# Swapping side chains on a minibinder for RelE

The target is the addiction module toxin RelE, from Bifidobacteriaceae.

Target sequence: MPKPPFYSPIYLRDVKKYKQKHYDIEQVINIVRLICNGADSRELATYRDHILKGSYKGVHELHVSADVLLLYQVKEDCIIFLRLGSHDDLF

Starting binder sequence: QLIYLLLGMTKKELEEKLEEVIKKYNLKILKKEEKKEGNYVRVIIKTNKGNIYYGYEDDVSYLAYMR

Predicted complex (target, then binder):
Amino acid sequence: MPKPPFYSPIYLRDVKKYKQKHYDIEQVINIVRLICNGADSRELATYRDHILKGSYKGVHELHVSADVLLLYQVKEDCIIFLRLGSHDDLF
Amino acid sequence: QLIYLLLGMTKKELEEKLEEVIKKYNLKILKKEEKKEGNYVRVIIKTNKGNIYYGYEDDVSYLAYMR
């Protein structure tokens, strides 16, 4: 079932920084569309989507590109987008 | 289905795009639900043809329309 997106304020600032660097944000928008429309793990496998362990319970890490990660959570009624950035920036 | 999505707008641009979405999809607004957490504002607009979701904090925003 499709779920609406909600974004953390930090994620919105992450996106702004990538737009200012002329990163192709359309890649991110397309992936967000897939996630919100209910893409399963097979459809997301190209992006190496996986659930993080430990203190990140329920958080997905997805590779938009080699150096750009998307962190998000799947909730009952929505998808929460948390961060967009490099591994070093996010961890 | 997520029909329309924009990210990284200013608040002024958000207001303009919101009007454009309502007109483009011929939406009738039924209810508006707003939540504030400090300077972060999130809104759900329920329409006759699905929902609009938008939010902003200072100079960053998003807009989505989902049917």
């Amino acid at each position: 079932m499709p779920k609406p997106p909600f974004y953390s304020p930090i994620y919105l600032r992450d996106v702004k920084k990538y737009k200012q660097k002329h990163y192709d944000i359309e890649q991110v928008i397309n992936i967000v569309r897939l996630i919100c429309n209910g893409a399963d793990s097979r459809e997301l496998a190209t992006y190496r989507d996986h659930i993080l362990k430990g203190s990140y319970k329920g958080v997905h890490e997805l590779h938009v590109s080699a150096d750009v990660l998307l962190l998000y959570q799947v909730k009952e009624d929505c998808i929460i987008f948390l961060r967009l950035g490099s591994h070093d920036d996010l961890f | 289905q997520l029909i329309y999505l924009l990210l990284g707008m200013t608040k002024k641009e958000l207001e303009e795009k919101l009007e454009e979405v309502i007109k483009k999809y011929n939406l009738k607004i039924l209810k508006k639900e707003e939540k504030k957490e400090g300077n972060y504002v999130r809104v759900i607009i329920k329409t006759n043809k699905g929902n609009i979701y938008y939010g902003y904090e200072d100079d960053v925003s998003y807009l989505a329309y989902m049917r």

All structures and binding effects here are predictions rather than measurements, and they may be mistaken.

## The first strand and the sheet beside it

The L6E, L7M, Y40V mutant shows improved predicted binding. On the binder's first strand, M7 gives up leucine's backbone hydrogen bond to the target's K19, but reaches beyond the target's Y7 and V15 to Y11, I29 and V32. A flexible methionine plausibly suits this greasy patch. The binder's E6 only grazes the target, while its V40, on the third strand, trades a hydrogen bond to the target's Y7 backbone for contact with L12. No swap can take sole credit, and all three enter the template, the best design so far.

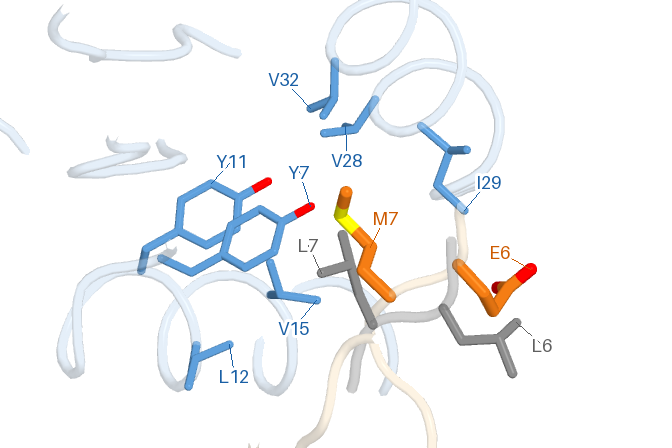
L7M and L6E near the target's Y7, Y11, V15, I29 and V32, with old side chains in gray, new ones in orange and target residues in blue. The close-ups each come from a single predicted structure, whose polar contacts are dashed; a bond that most other predictions lack is treated as absent in the text.

The interaction made by the E57K, M66L mutant is predicted to lose strength against the template. On the binder's fourth strand, E57 forms a salt bridge with the target's R13. Lysine removes it and puts like charges close together, the likeliest source of trouble. On the fifth strand, L66 covers the target's P2, K3 and P4 just as methionine does. Neither swap is kept.

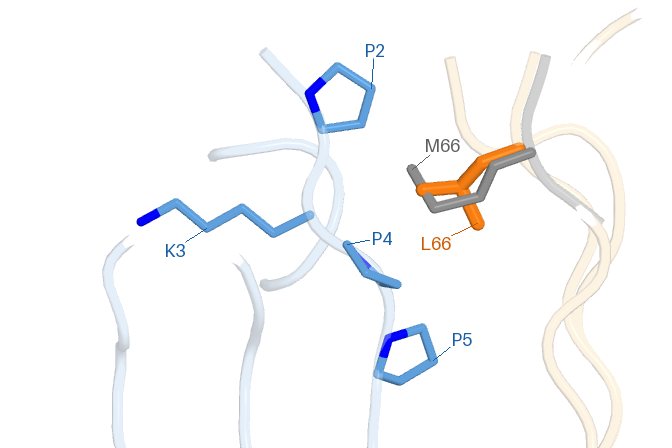
M66L beside the target's P2, K3, P4 and P5.

The thing to know about Q1E with R42Y is that the pair weakens the modelled interaction. The contacts offer little explanation. The binder's first residue only brushes the target either way, and Y42, on the third strand, keeps arginine's hydrogen bond to the target's Y7 backbone while adding contact with F6. The template stands.

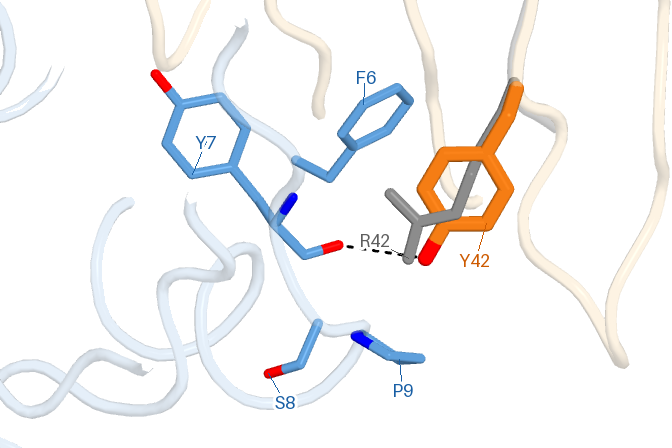
R42Y alongside the target's F6, Y7, S8 and P9.

With I3Q and V40Y, the binder is expected to grip the target better. The restored Y40 touches the target's P9 and L12, as valine does, and regains the hydrogen bond to the Y7 backbone, which the binder's R42 now loses. Tyrosine offers both a ring and a hydroxyl, a plausible advantage here. Binder position 3 makes no lasting contact before or after, though nearby Q1 gains a hydrogen bond to the target's N37. Both swaps join the template.

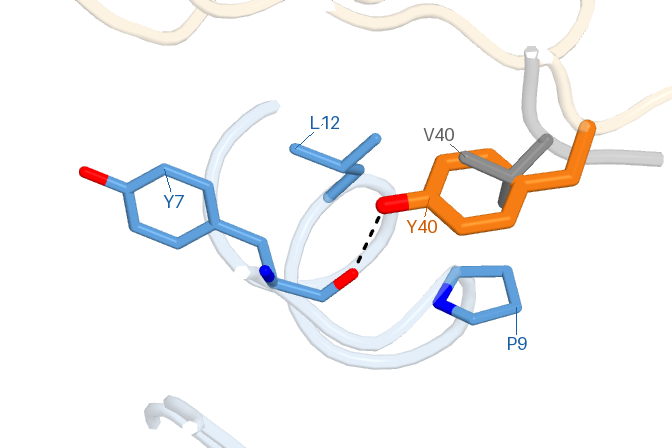
V40Y with the target's Y7, P9 and L12.

## The hydrophobic face of the target's helices

For L5K with M66L, predicted binding heads sharply downward. The mutant has no reliable bound structure, so only the old contacts can guide us. The binder's L5 lies against the target's I29, V32 and R33, where a lysine would bring positive charge to a greasy surface beside an arginine. That makes L5K the stronger suspect, since M66L also appears in an earlier, milder loss. Both are dropped.

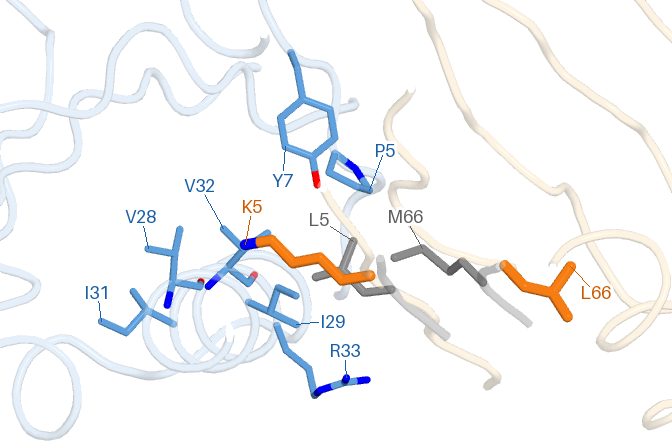
L5K and M66L laid onto the earlier design's pose, with the target's P5, Y7, I29, V32 and R33.

The L5M, G8V, Y62K mutant shows greatly reduced predicted binding, again without a trustworthy placement on the target. In the template, the binder's G8 makes a backbone hydrogen bond to the target's K19, and its Y62, on the fifth strand, rests against the target's Y7 and L12. Valine could crowd the glycine site, lysine replaces an aromatic surface with a charge, and methionine changes the shape facing the target's I29. The causes can't be separated, and none of the swaps is kept.

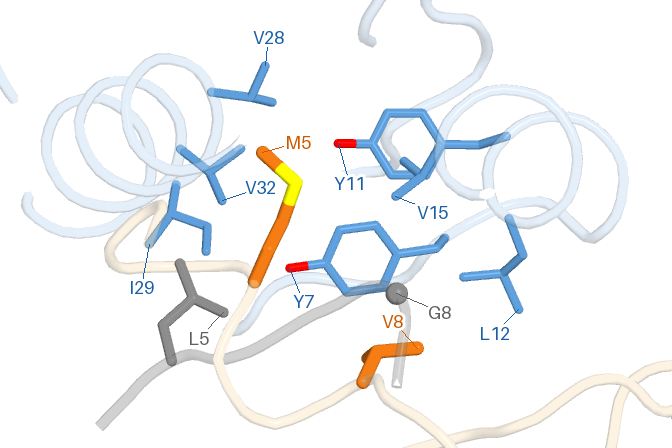
L5M and G8V laid onto the earlier design's pose, near the target's Y7, L12, V15, I29 and V32.

The interaction made by the Q1M, L5V mutant gains predicted strength over the template. The binder's M1 stays against the target's N37 without glutamine's hydrogen bond, and the smaller V5 keeps I29 but lets go of V32 and R33. Meanwhile their neighbors gain: binder L2 reaches the target's P5, E6 forms a salt bridge with the target's K19, and M7 makes a backbone hydrogen bond to that same lysine. A smaller residue at position 5 may let the strand settle more closely. Both swaps carry forward.

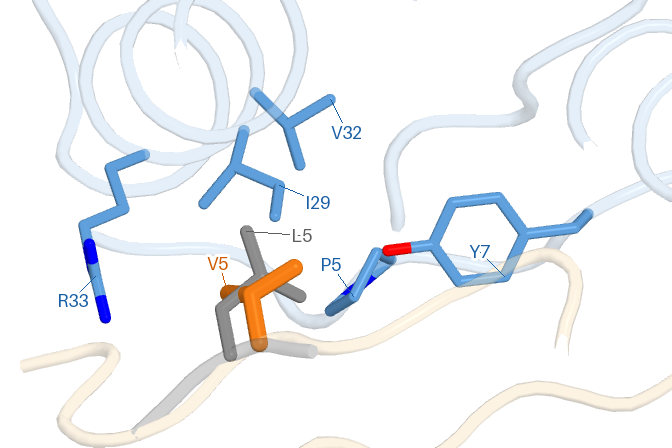
L5V amid the target's P5, Y7, I29, V32 and R33.

## Along the helix from P9 to K19

The thing to know about E57Q with V60T is that the pair leaves the modelled interaction about as strong as before. The binder's Q57 exchanges the salt bridge to the target's R13 for a hydrogen bond to the P9 backbone. On the fifth strand, T60 keeps the target's L12 and K16 but loses R13, and the links from binder E6 and M7 to the target's K19 lapse. The R13 bridge thus looks dispensable, suggesting that the earlier lysine at 57 does more than just remove it. The template is unchanged.

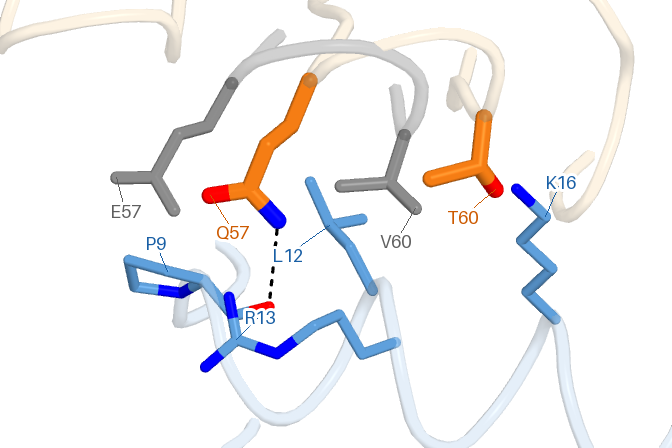
V60T and E57Q facing the target's P9, L12, R13 and K16.

With Y62R alone, the binder is predicted to grip far worse, and no dependable bound arrangement emerges. The binder's tyrosine normally lies against the target's Y7 and L12, and a charged arginine is probably a poor substitute on that nonpolar surface. This also makes Y62K a credible culprit in the earlier triple mutant. Y62 stays.

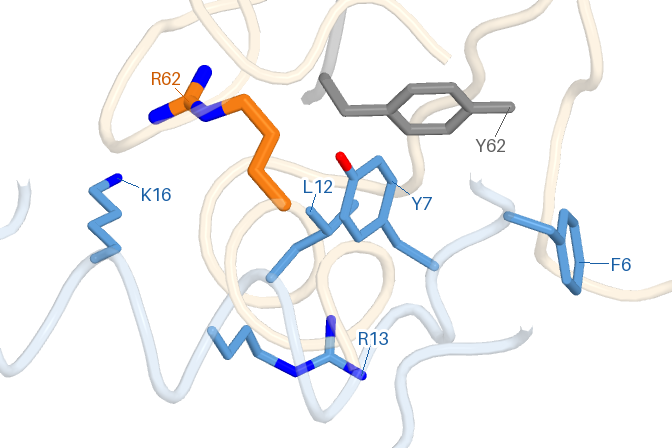
Y62R laid onto the earlier design's pose, by the target's F6, Y7, L12, R13 and K16.

For M1T with Y40F, the direction of predicted binding is down. The binder's F40 still meets the target's P9 and adds L12, but has no hydroxyl to bond with the Y7 backbone. Its shorter T1 only skims the target's N37. Either loss could matter. Since valine at 40 also lacks the hydroxyl and appears in an improved mutant, that bond looks helpful at most, rather than essential. Both swaps are discarded.

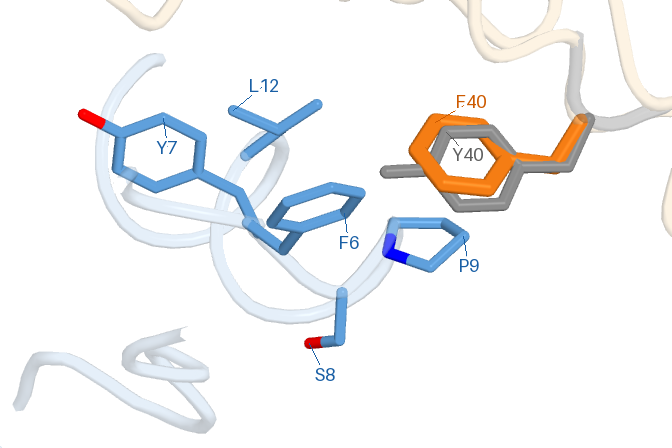
Y40F next to the target's F6, Y7, P9 and L12.

The E6Q, G8N mutant shows reduced binding in the prediction. Neutral Q6 on the binder cannot keep the salt bridge to the target's K19. Its N8 adds a hydrogen bond to the target's L12 backbone, but neighboring M7 shifts toward L12 and loses Y11, V32 and its backbone bond to K19. A side chain in place of glycine may nudge the strand out of position. The template keeps E6 and G8.

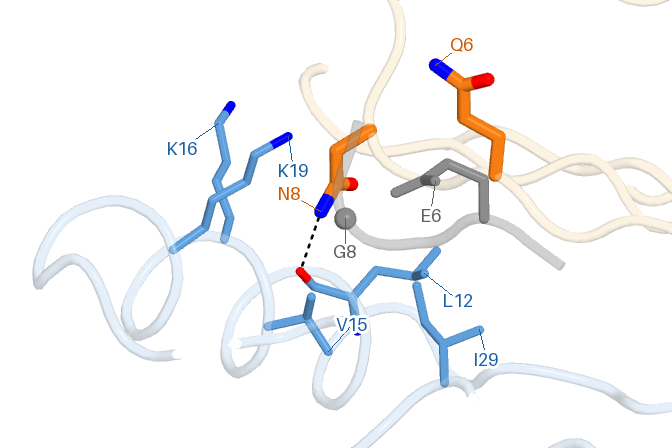
G8N and E6Q near the target's L12, V15, K16, K19 and I29.

The interaction made by the M7F, R42Q, E57D mutant is computed to lose a great deal of strength. The binder's F7 gains the target's L12 but loses Y11, V32 and the backbone bond to K19, and the E6 salt bridge goes too. Binder Q42 still touches the target's F6, while D57 holds the R13 bridge but leaves P9. A rigid ring fitting poorly in methionine's place is a reasonable guess, though it is not tested alone. None of these is kept.

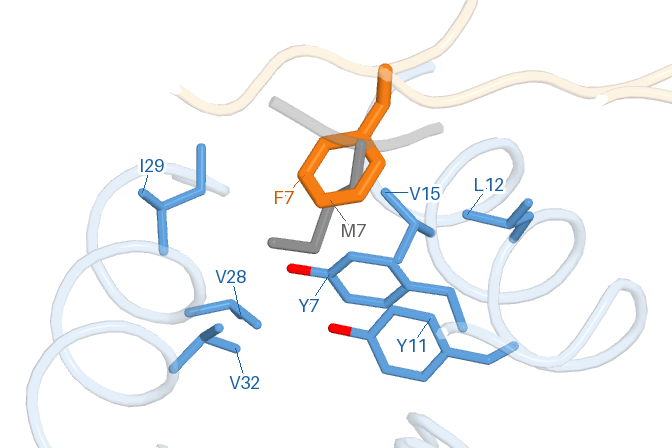
M7F among the target's Y7, Y11, L12, V15, I29 and V32.

The thing to know about D59Q is that it greatly weakens the predicted interaction. From a binder loop, D59 holds the target's K16 through both a salt bridge and a backbone hydrogen bond. Glutamine, longer and uncharged, makes only glancing contact. With no other swap involved, this points to the aspartate as an important anchor, and it stays.

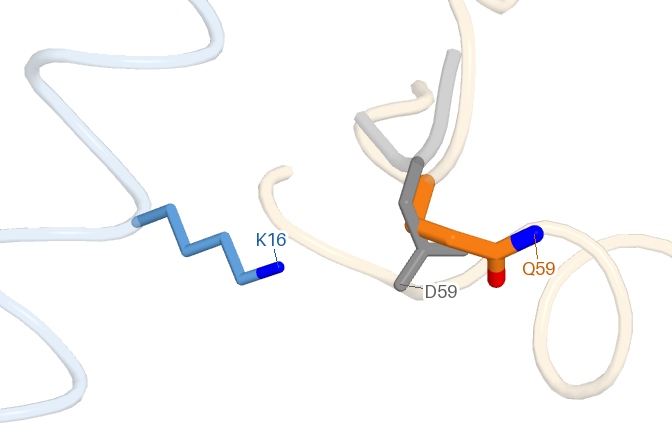
D59Q opposite the target's K16.

## Around Y7 and L12

With V5T, the binder is predicted to grip the target better. Threonine has nearly valine's shape, with a hydroxyl replacing a methyl group. The binder gives up its contact from this position to the target's I29 and gains a hydrogen bond to the target's Y7. A small polar group seems welcome beside this greasy patch when it has a partner. T5 enters the template.

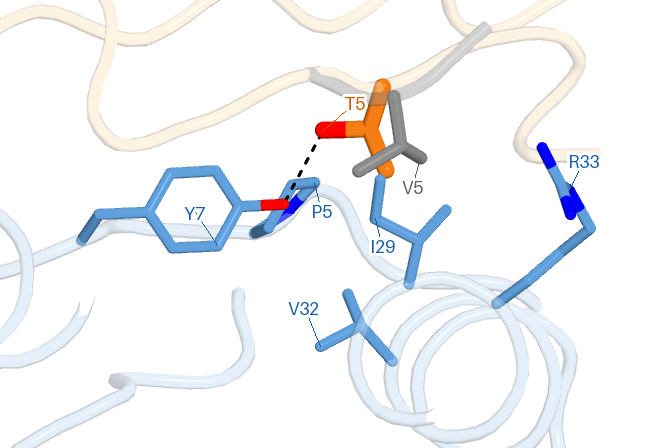
V5T with the target's P5, Y7, I29, V32 and R33.

For Y53D with V60W, predicted binding goes steeply down. On the binder's fourth strand, D53 loses tyrosine's contact with the target's P4. The bulky W60 keeps the target's K16 and reaches Q20 but abandons L12 and R13, and binder E6 and M7 lose their links to K19. Tryptophan may be too large for a site that accepts valine or threonine, though losing the ring at 53 could matter as much. Neither swap survives.

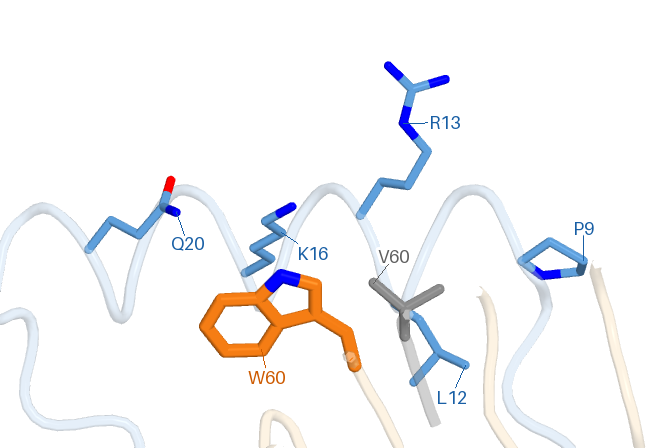
V60W beside the target's L12, R13, K16 and Q20.

The M1L, E6L, Y62W mutant shows lower predicted binding. Two of the swaps add contacts: the binder's L1 picks up the target's P2 alongside N37, and W62 adds the target's F6 to Y7 and L12. The evident loss is the salt bridge from binder position 6 to the target's K19, which leucine cannot form. That may outweigh the extra contact, although the larger ring could carry its own cost. The template holds.

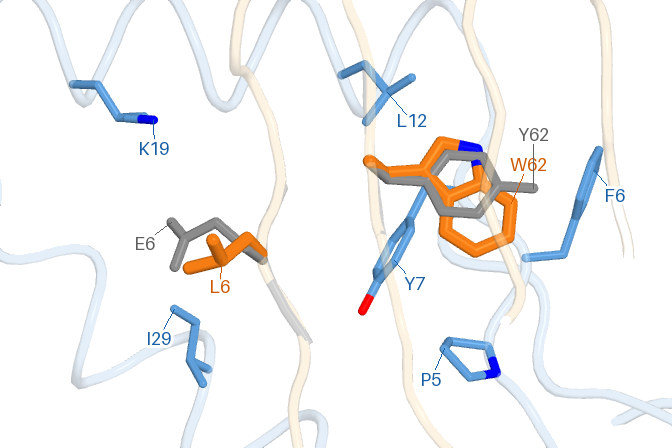
Y62W and E6L with the target's F6, Y7, L12, K19 and I29.

## The start of the first strand and N37

The interaction made by the L2F, E6Q, M66F mutant is expected to fall far below the template's. The binder's L2 nestles among the target's P5, V32, R33 and C36 and makes a backbone hydrogen bond to N37. Phenylalanine loses V32 and that bond, and binder M1 slips off N37. Binder Q6 again forfeits the bridge to the target's K19, while F66 keeps methionine's partners. The damage appears to lie along the first strand, and the mutant is set aside.

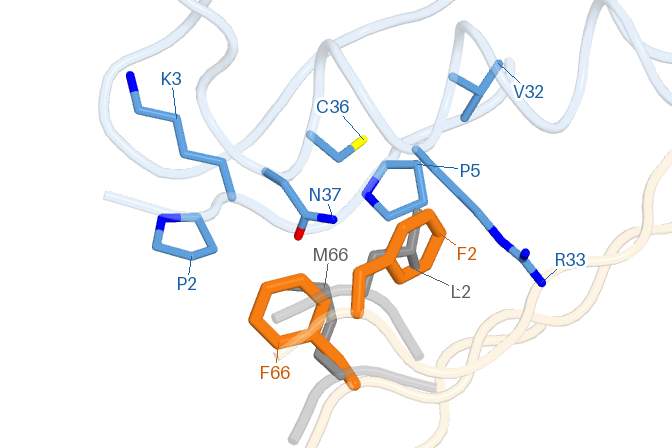
L2F and M66F near the target's P2, K3, P5, V32, R33, C36 and N37.

The thing to know about L2P is that it severely weakens the modelled interaction. The binder's new proline holds none of leucine's contacts, and its M1 also leaves the target's N37. A new hydrogen bond from binder Q3 to N37 does not compensate. Proline lacks a backbone NH and fits strands badly, so it probably disrupts this whole end. L2 remains.

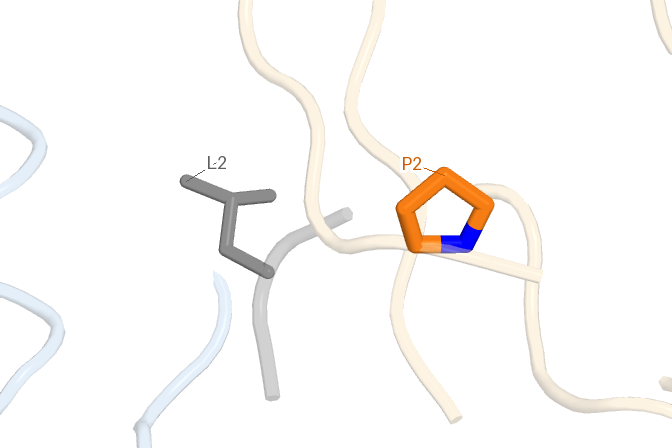
L2P with the old binder laid onto the new pose, where no target residue is near enough to be drawn.

With L2F alone, the binder grips worse in the prediction. This time its F2 keeps the backbone bond to the target's N37, but still misses V32, and binder M1 again loses N37. Leucine's branched shape seems to fit better than a flat ring. The drop is milder than in the triple mutant, suggesting that E6Q, M66F or both add to the loss there. The swap is not adopted.

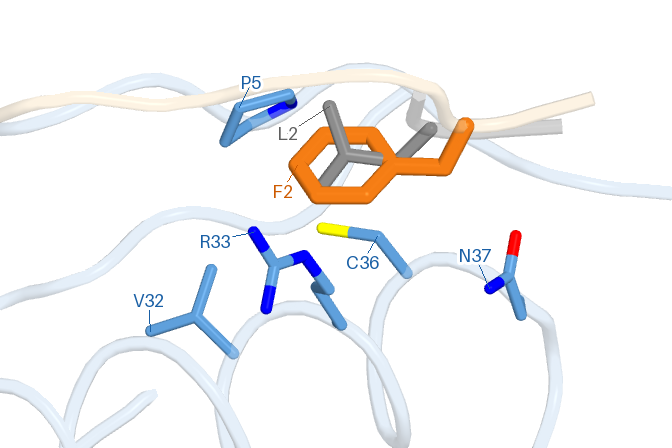
L2F against the target's P5, V32, R33, C36 and N37.

## What RelE wants from a binder

The best design overall is the V5T mutant, which carries Q1M, I3Q, L5T, L6E and L7M relative to the start. It is predicted to bind far better than the starting design, with a confidently modelled interface.

Final binder sequence: MLQYTEMGMTKKELEEKLEEVIKKYNLKILKKEEKKEGNYVRVIIKTNKGNIYYGYEDDVSYLAYMR

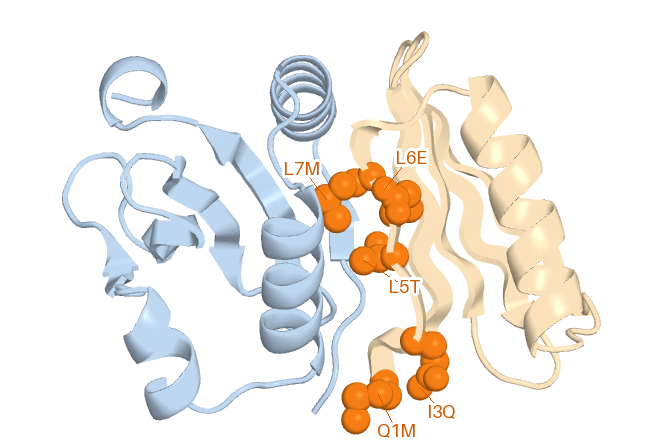
The whole final complex, with the target in pale blue, the binder in pale orange and side chains that differ from the start as orange spheres.

On the binder's first strand, the predictions favor leucine at 2 against the target's P5, V32, R33 and C36, and a small threonine at 5 that bonds to the target's Y7. They also favor glutamate at 6 for the target's K19, flexible methionine at 7 for the patch around Y11, V15 and I29, and glycine at 8, though these are only tested alongside other swaps.

Across the rest of the binder, the clearest preferences are aspartate at 59 for the target's K16 and tyrosine at 62 against the target's Y7 and L12. More tentatively, the predictions favor tyrosine at 40 for the target's Y7 backbone, a compact residue at 60, and binder Y53 and M66 covering the target's proline-rich start.

They disfavor proline or phenylalanine at binder position 2, positive charge at 62 and probably at 5 and 57, and loss of the acids facing the target's lysines. Larger rings at binder positions 7 and 60 also look risky: reaching a new target residue seems to count for little when the existing fit is disturbed.